# Designing a helical minibinder against a bacterial RidA family protein

This site on a bacterial RidA family protein poses a problem of mixed chemistry. A helical surface crowded with acidic, basic and amide side chains lies beside a loop, with only a few nonpolar groups among them. A binder has to cover those groups while accommodating the polar atoms around them, which are costly to take out of water.

Target sequence: MRSRRPGRCPRPRSTSSRPSSATNPRRGTDGERTGPASPGSRVNQRPARASVDSGTTWEALAGYARAVRVGDRILVSGTTATGPDGAVGPGDAAAQTRFILDKIEAAIQQLGGRLADVVRTRVYVRRIEDWEAVARVHGERFRDIRPANTLVQAALVGEAYLVEIEAEAVGGGDAL

Starting binder, 70 residues: GRKMTLSEAYNEYSDFKEKADADPEKYTLPIIEKTLAELLEAARESLSPESFALFEAIVRAYEQTARERQ

Structure prediction before any mutation:
Amino acid sequence: MRSRRPGRCPRPRSTSSRPSSATNPRRGTDGERTGPASPGSRVNQRPARASVDSGTTWEALAGYARAVRVGDRILVSGTTATGPDGAVGPGDAAAQTRFILDKIEAAIQQLGGRLADVVRTRVYVRRIEDWEAVARVHGERFRDIRPANTLVQAALVGEAYLVEIEAEAVGGGDAL
Amino acid sequence: GRKMTLSEAYNEYSDFKEKADADPEKYTLPIIEKTLAELLEAARESLSPESFALFEAIVRAYEQTARERQ
């Protein structure tokens, strides 16, 4: 198996730094000193994780981030030409794709990666006849990067959105 | 501009980026930074905070790319 290293972070609960409530670190309670208990071996330490939000209500409502970095992998959620005031590039799949790829690049850079680190894209188009316009914009931006790609037709959430793209980057350096 | 929408701000940025990428001798980093700072200021006065945050993230990513090309 396995090659997928990451995790499934199931330990979900405690990873979320919720200081929940109650308790626990040295500060809240009691400080104890805790002694930091035995260090436990570092073997239990979780991989470092960072994320970026774009501030939309959907991220909070559905519990997801714009992008997440774990180690040297960055995963960017499905991205549409969403703005708070509606779609950018209505009716124009190529314009939506340019805007989407700029949003994806910005999220990757906020997490210390670069567009050149992208190894995978998945492109979802609402109408199959838009596929060439979308593929040409993707090709212009990724010509020298050449990620693995999927392009398929799919229903999208929101009638104004003609294109949705998700991406994964690996191996980037990070100064964060 | 007042009342600039996110689409209009993005179009101005995208047009500038295309010109800057096509002529690096004319569009040096100081020129890019100044032009985009003026665009961000106009966008901040016109866009909602949420649209501005998104637009700013796009512009800052390009600035970083331009900086790395030096």

The binder meets the site with its first and third helices. All structures and binding effects described here come from computation, not experiment.

## 1. I to M at position 58 and A to G at position 61

In the presence of both substitutions, predicted binding appears greatly diminished relative to the starting design. Both sit on the binder's third helix, where I58 rests against target F99, D102 and K103. Binder A61 touches target A106 and Q109, and its backbone hydrogen-bonds to Q109.

The mutant cannot be placed reliably on the target. Methionine is more flexible than isoleucine, and glycine removes a methyl group and tends to loosen a helix. Either could be responsible, and the pair does not separate them.

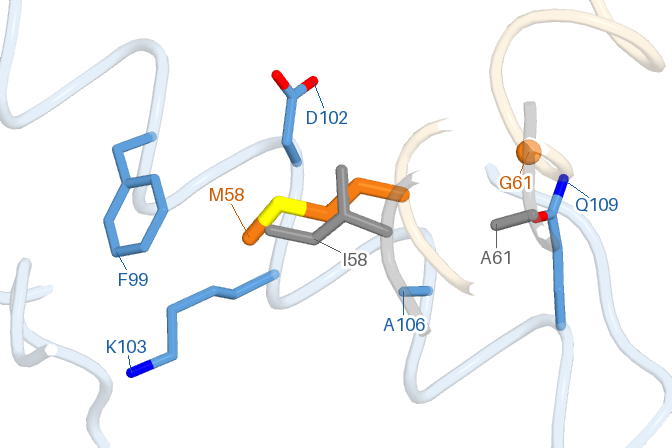
Binder substitutions I58M and A61G near target F99, D102, K103, A106 and Q109, with old side chains in gray, new ones in orange and target residues in blue. The close-ups each come from a single predicted structure, whose polar contacts are dashed; the discussion ignores those that don't recur across predictions.

## 2. Y to L at position 10

Scoring Y to L at position 10 suggests far poorer binding to the target. Y10, on the binder's first helix, lies against target F99 and D102 and hydrogen-bonds to D102 and the backbone of R98. With leucine, no dependable binding geometry emerges. Leucine is shorter and has neither a ring nor a hydroxyl, so it probably fails to supply the combination of nonpolar surface and polar tip that this spot accommodates.

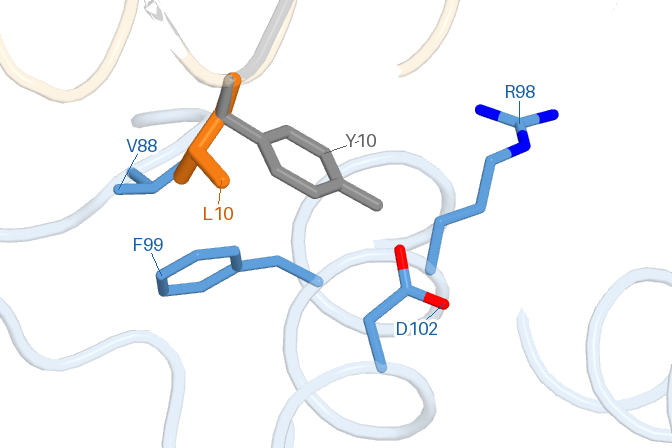
Binder Y10L, overlaid on the earlier design's pose, with target V88, R98, F99 and D102.

## 3. E to P at position 68

For the E to P variant at position 68, the predicted strength of binding persists. Binder E68 forms a salt bridge with target R114, whereas proline makes no lasting contact. Elsewhere, binder T65 loses its hydrogen bond to target Q109 and binder S7 settles against target V88.

The salt bridge seems dispensable, or its loss is offset. Proline may be tolerated because it falls near the chain's end, where little helix remains to disturb. The starting design is kept.

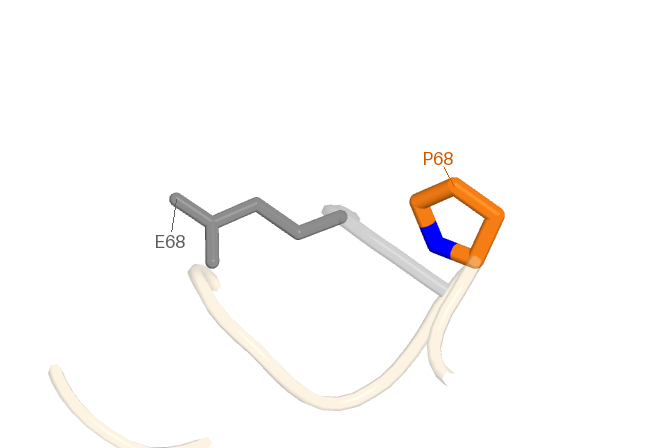
Binder E68P, with the old binder overlaid on the new pose and no target residue near enough to draw.

## 4. L to W at position 54

The mutant with L to W at position 54 has sharply diminished predicted binding. L54, on the binder's third helix, leans against target K103, whose long hydrocarbon stem can partner a nonpolar side chain. With tryptophan, the placement of the binder becomes uncertain. A plausible reading is that the large, rigid ring does not fit the space that leucine occupies.

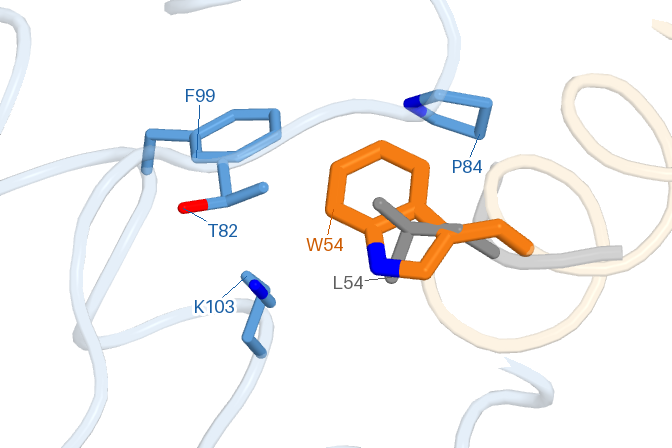
Binder L54W with target T82, P84, F99 and K103.

## 5. A to W at position 61

Against the best design so far, still the starting one, A to W at position 61 likely loses on binding by a wide margin. Binder A61 sits close enough to target A106 and Q109 for its backbone to hydrogen-bond to the latter. The tryptophan mutant has no trustworthy docked arrangement. So short a gap probably suits a methyl group, and a bulky ring would hold the helices apart.

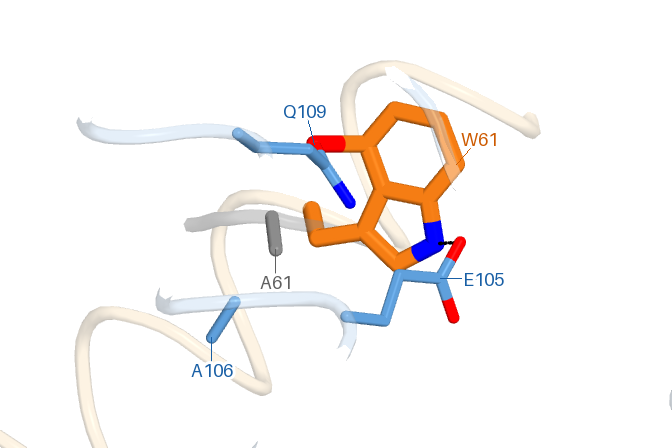
Binder A61W with target E105, A106 and Q109.

## 6. L to M at position 54 and A to G at position 61

Judged against the best design so far, this pair confers much weaker predicted binding. The contacts at stake are binder L54 with target K103, and binder A61 with target A106 and Q109, and the model finds no convincing complex without these residues. Methionine is close to leucine in size, and the glycine is shared with mutant 1. That casts suspicion on the glycine, though neither pair isolates it.

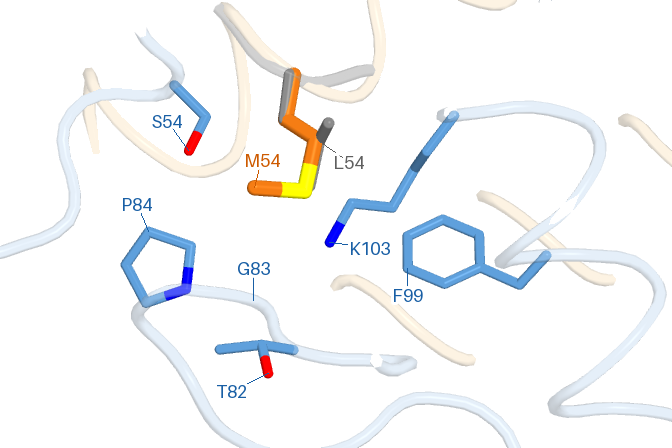
Binder L54M with target S54, T82, G83, P84, F99 and K103.

## 7. T to R at position 65

In the presence of T to R at position 65, predicted binding appears enhanced. T65, late in the binder's third helix, hydrogen-bonds to target Q109. Arginine gives up that bond and reaches target E105 to form a salt bridge, although it also approaches the positive charge of target R141. The attraction to E105 seems to outweigh both costs. R65 is carried forward, and this mutant becomes the best design so far.

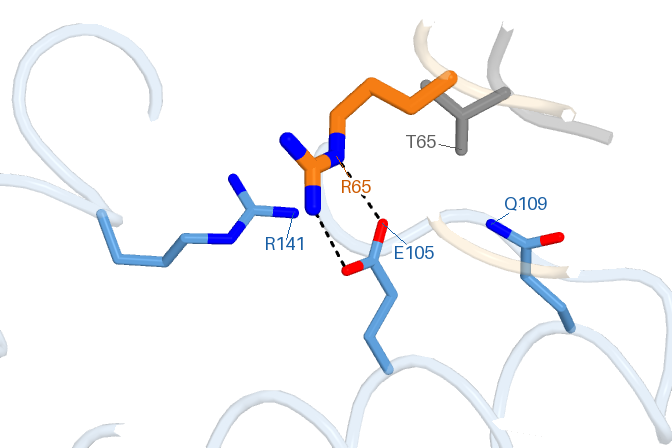
Binder T65R with target E105, Q109 and R141.

## 8. Y to K at position 10

Scoring Y to K at position 10 suggests much poorer binding than the best design so far. In that design, binder Y10 covers target F99 and D102 and hydrogen-bonds to D102 and the backbone of R98 and F99. Lysine could in principle pair with D102, but the mutant finds no well-defined position on the target. A flexible, charged chain is evidently a poor stand-in for a rigid ring bearing a hydroxyl.

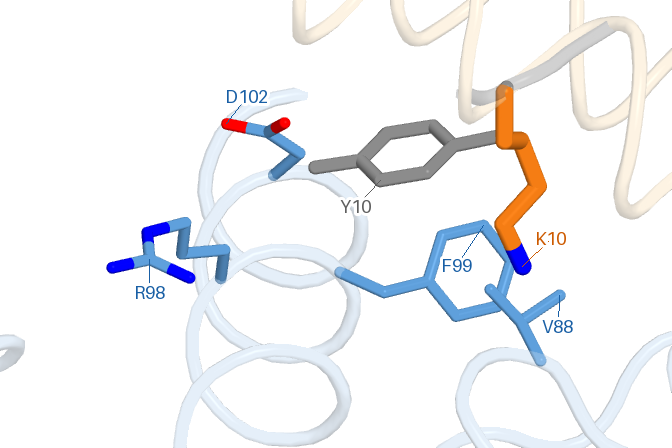
Binder Y10K, overlaid on the earlier design's pose, with target V88, R98, F99 and D102.

## 9. Y to I at position 10

For the Y to I variant at position 10, the predicted strength of binding shrinks drastically. Isoleucine cannot reproduce the tyrosine's hydrogen bonds to target D102 and the nearby backbone, and it has less reach toward target F99. Again the complex is too uncertain to describe. Taken with leucine, this suggests that nonpolar character alone is insufficient here.

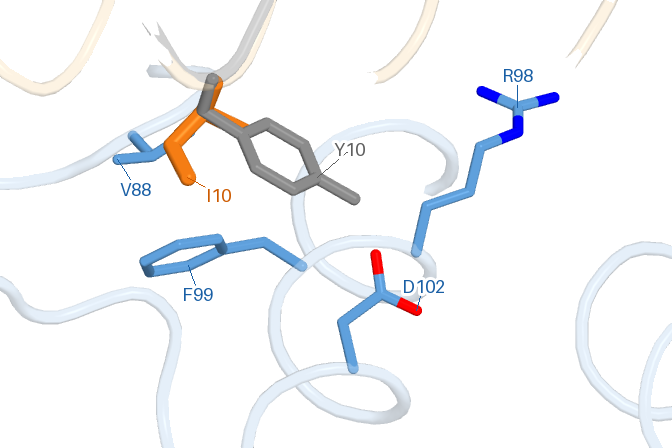
Binder Y10I, overlaid on the earlier design's pose, with target V88, R98, F99 and D102.

## 10. E to R at position 68

The mutant with E to R at position 68 preserves predicted binding at about the same level. The binder's salt bridge with target R114 gives way to an arginine lying against R114, with like charges close together. Since both proline and charge reversal are tolerated, this position probably contributes little, perhaps because water screens charges at the edge of the interface. E68 is retained.

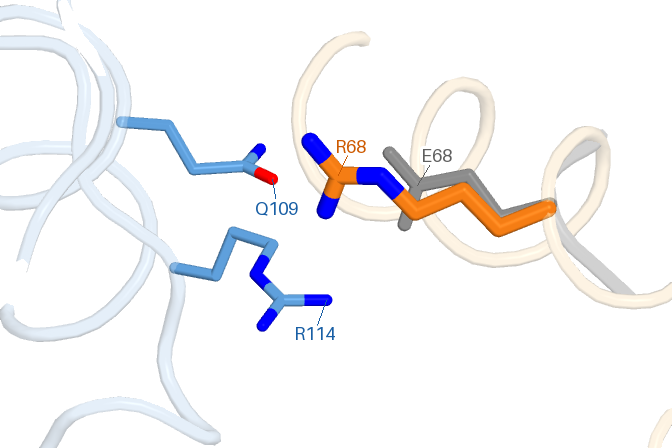
Binder E68R with target Q109 and R114.

## 11. Q to L at position 64

Against the best design so far, Q to L at position 64 likely wins on binding. Q64, on the binder's third helix, rests against target Q109. Leucine keeps that contact and adds one with target R114. Both target residues have hydrocarbon stems beneath their polar tips, and leucine can plausibly cover these without burying an amide of its own. L64 joins R65 in the best design so far.

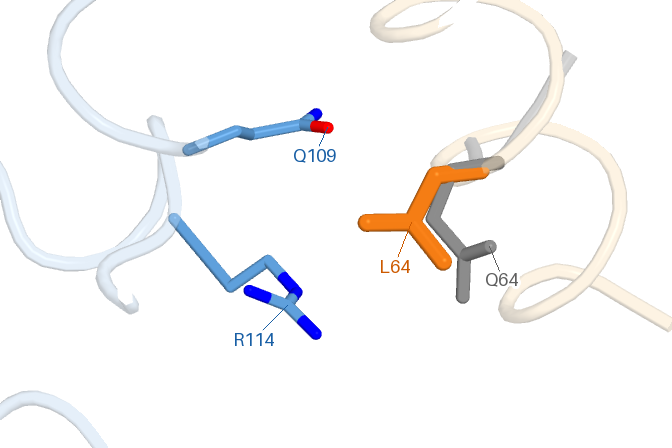
Binder Q64L with target Q109 and R114.

## 12. S to E at position 7

Judged against the best design so far, S to E at position 7 confers no appreciable change in predicted binding. S7, on the binder's first helix, only grazes the target loop at A87, V88 and G89. Glutamate reaches far enough to hydrogen-bond to the backbone of G89. That bond may merely repay the cost of drawing a carboxylate away from water, and the substitution is not adopted.

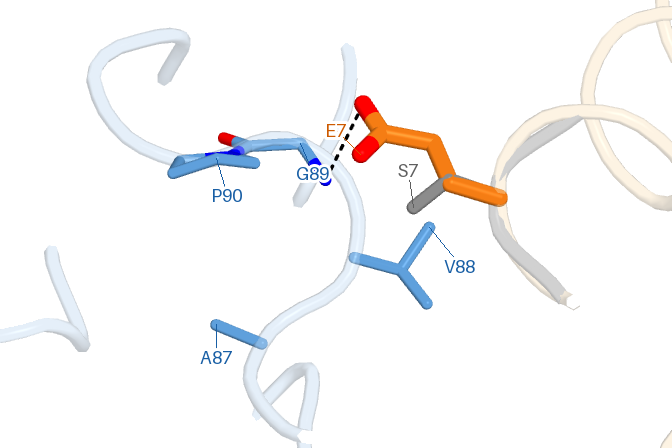
Binder S7E, with the old binder overlaid on the new pose, beside target A87, V88, G89 and P90.

## 13. K to Y at position 17

In the presence of K to Y at position 17, predicted binding appears essentially unaffected. K17, on the binder's first helix, forms a salt bridge with target D102 but sits near the like charge of target R141. Tyrosine exchanges both for a hydrogen bond to R141, while binder S51 loses contact with target P84. The gains and losses seem to cancel, and K17 stays.

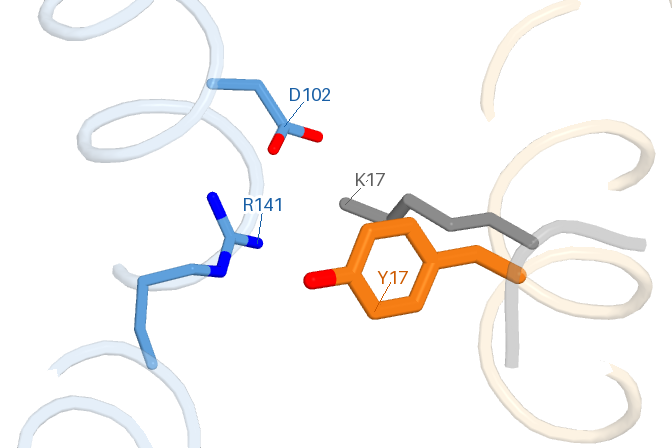
Binder K17Y with target D102 and R141.

## 14. Y to F at position 10

Scoring Y to F at position 10 suggests far poorer binding to the target. The phenylalanine mutant does have a describable interface, with its ring against target V88, R98, F99 and D102, and binder L54 newly touching F99. What disappears is the tyrosine's hydrogen bonding to target D102 and the backbone of R98.

The two residues differ only by a hydroxyl, so this is the clearest evidence that the hydroxyl matters. The ring may be enough to seat the binder, but it probably covers polar target atoms without giving them a partner.

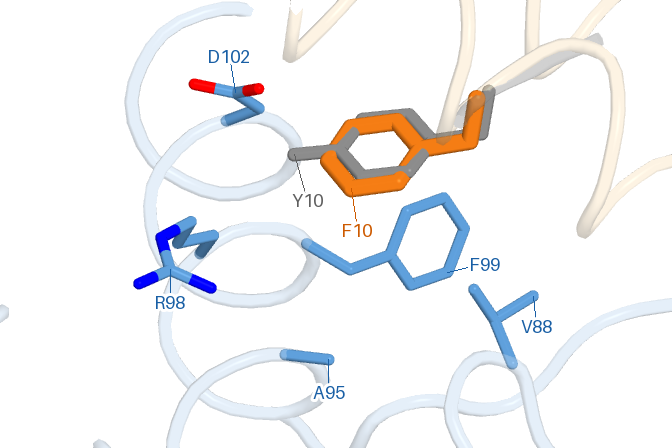
Binder Y10F with target V88, A95, R98, F99 and D102.

## 15. A to G at position 61

For the A to G variant at position 61, the predicted strength of binding shrinks severely. Alanine touches target A106 and Q109 and makes a backbone hydrogen bond to Q109, whereas glycine just brushes Q109. Lost methyl contact and a more flexible helix are both likely contributors.

Glycine alone could therefore account for mutants 1 and 6, which leaves their methionines unjudged. With tryptophan also strongly disfavored, binder position 61 appears to need a side chain, but a small one.

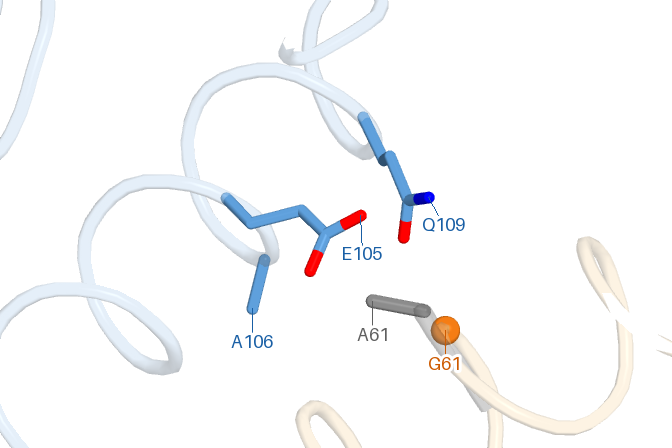
Binder A61G with target E105, A106 and Q109.

## 16. S to N at position 7 and A to V at position 57

The mutant with both substitutions has enhanced predicted binding. Where binder S7 skims the target loop, N7 hydrogen-bonds to the backbone of G89. V57, on the binder's third helix, makes only glancing contact with target A106 and Q110, as alanine does. Elsewhere, binder L54 gains contact with target F99 and binder L64 loses contact with target R114.

A neutral amide may be cheaper than glutamate to place against the loop, or valine may subtly adjust how the helix sits. Glutamate bonds to the same target residue without benefit, so the contacts do not settle the cause, and neither substitution can take the credit. Both pass into the best design so far.

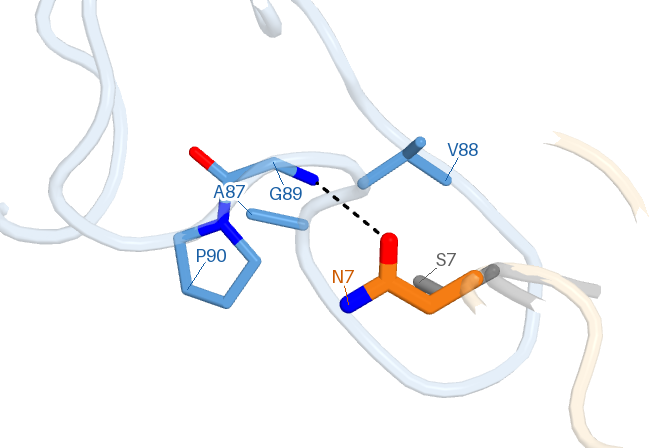
Binder S7N with target A87, V88, G89 and P90.

## 17. L to Y at position 6

Against the best design so far, L to Y at position 6 likely comes out ahead on binding. L6, early in the binder's first helix, touches only target V88. Tyrosine spreads across target P84, V88 and F99, and its backbone hydrogen-bonds to target D85. The broader ring probably helps by covering nonpolar surface on both the loop and the helix.

The surroundings also shift. Binder N7 moves its hydrogen bond from target G89 to the backbone of A87, and binder L54 gains contact with target P84 as binder E50 loses it. Binder Y10 loses its bond to the backbone of target R98, and binder K17 sits closer to the like charge of target R141. Y6 is carried forward.

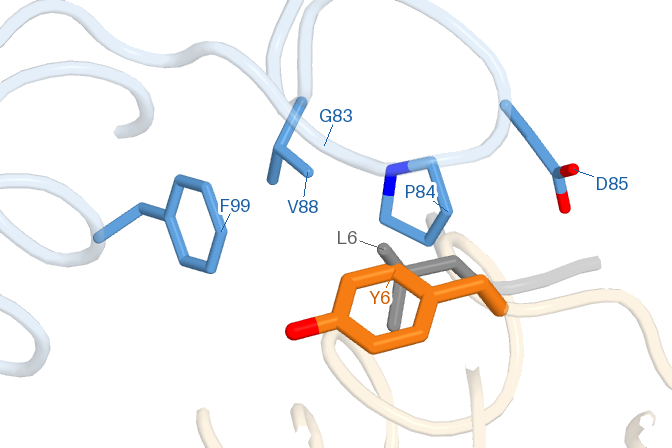
Binder L6Y with target G83, P84, D85, V88 and F99.

## 18. S to P at position 14

Judged against the best design so far, S to P at position 14 confers greatly diminished predicted binding. Binder S14 has only a faint contact with target R98, yet the proline mutant cannot be docked with any certainty. The likely cause lies in the binder's backbone. Proline lacks the amide hydrogen that a helix needs, and in the middle of the first helix it could displace Y6 and Y10. The substitution is dropped.

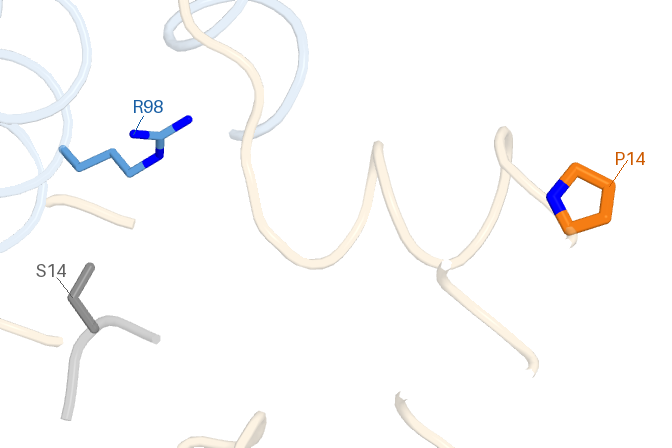
Binder S14P, overlaid on the earlier design's pose, with target R98.

## The final design

The best design overall is mutant 17. It carries L to Y at position 6, S to N at position 7, A to V at position 57, Q to L at position 64 and T to R at position 65. Its predicted binding is far better than that of the starting design, and its interface is modelled with confidence.

Final sequence: GRKMTYNEAYNEYSDFKEKADADPEKYTLPIIEKTLAELLEAARESLSPESFALFEVIVRAYELRARERQ

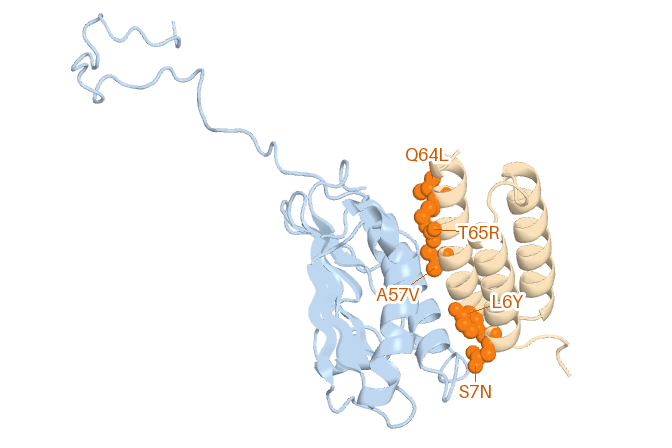
The whole final complex, with the target in pale blue, the binder in pale orange and the side chains that differ from the start as orange spheres.

## What this target wants from a binder

On the binder's first helix, the predictions favor tyrosine at position 10, with its ring against target V88 and F99 and its hydroxyl bonded to D102 and the nearby backbone. They also favor a broad aromatic side chain at position 6, spanning target P84, V88 and F99. N7 supplies a hydrogen bond to the loop, though it is supported only together with V57.

On the third helix, they favor alanine at position 61 against target A106, leucine at 64 against target Q109, and a long positive side chain at 65 reaching target E105. Binder L54 and I58 provide medium-sized nonpolar contacts, ending up against target P84 and F99 respectively, and are reasonable to keep.

Binder positions 17 and 68 look permissive despite their salt bridges. Binder E18 pairs with target R98 in the final model, but its contribution is untested.

The predictions argue against removing the ring or hydroxyl at binder position 10, placing tryptophan at 54 or 61, stripping 61 down to glycine, or putting proline in the middle of the first helix.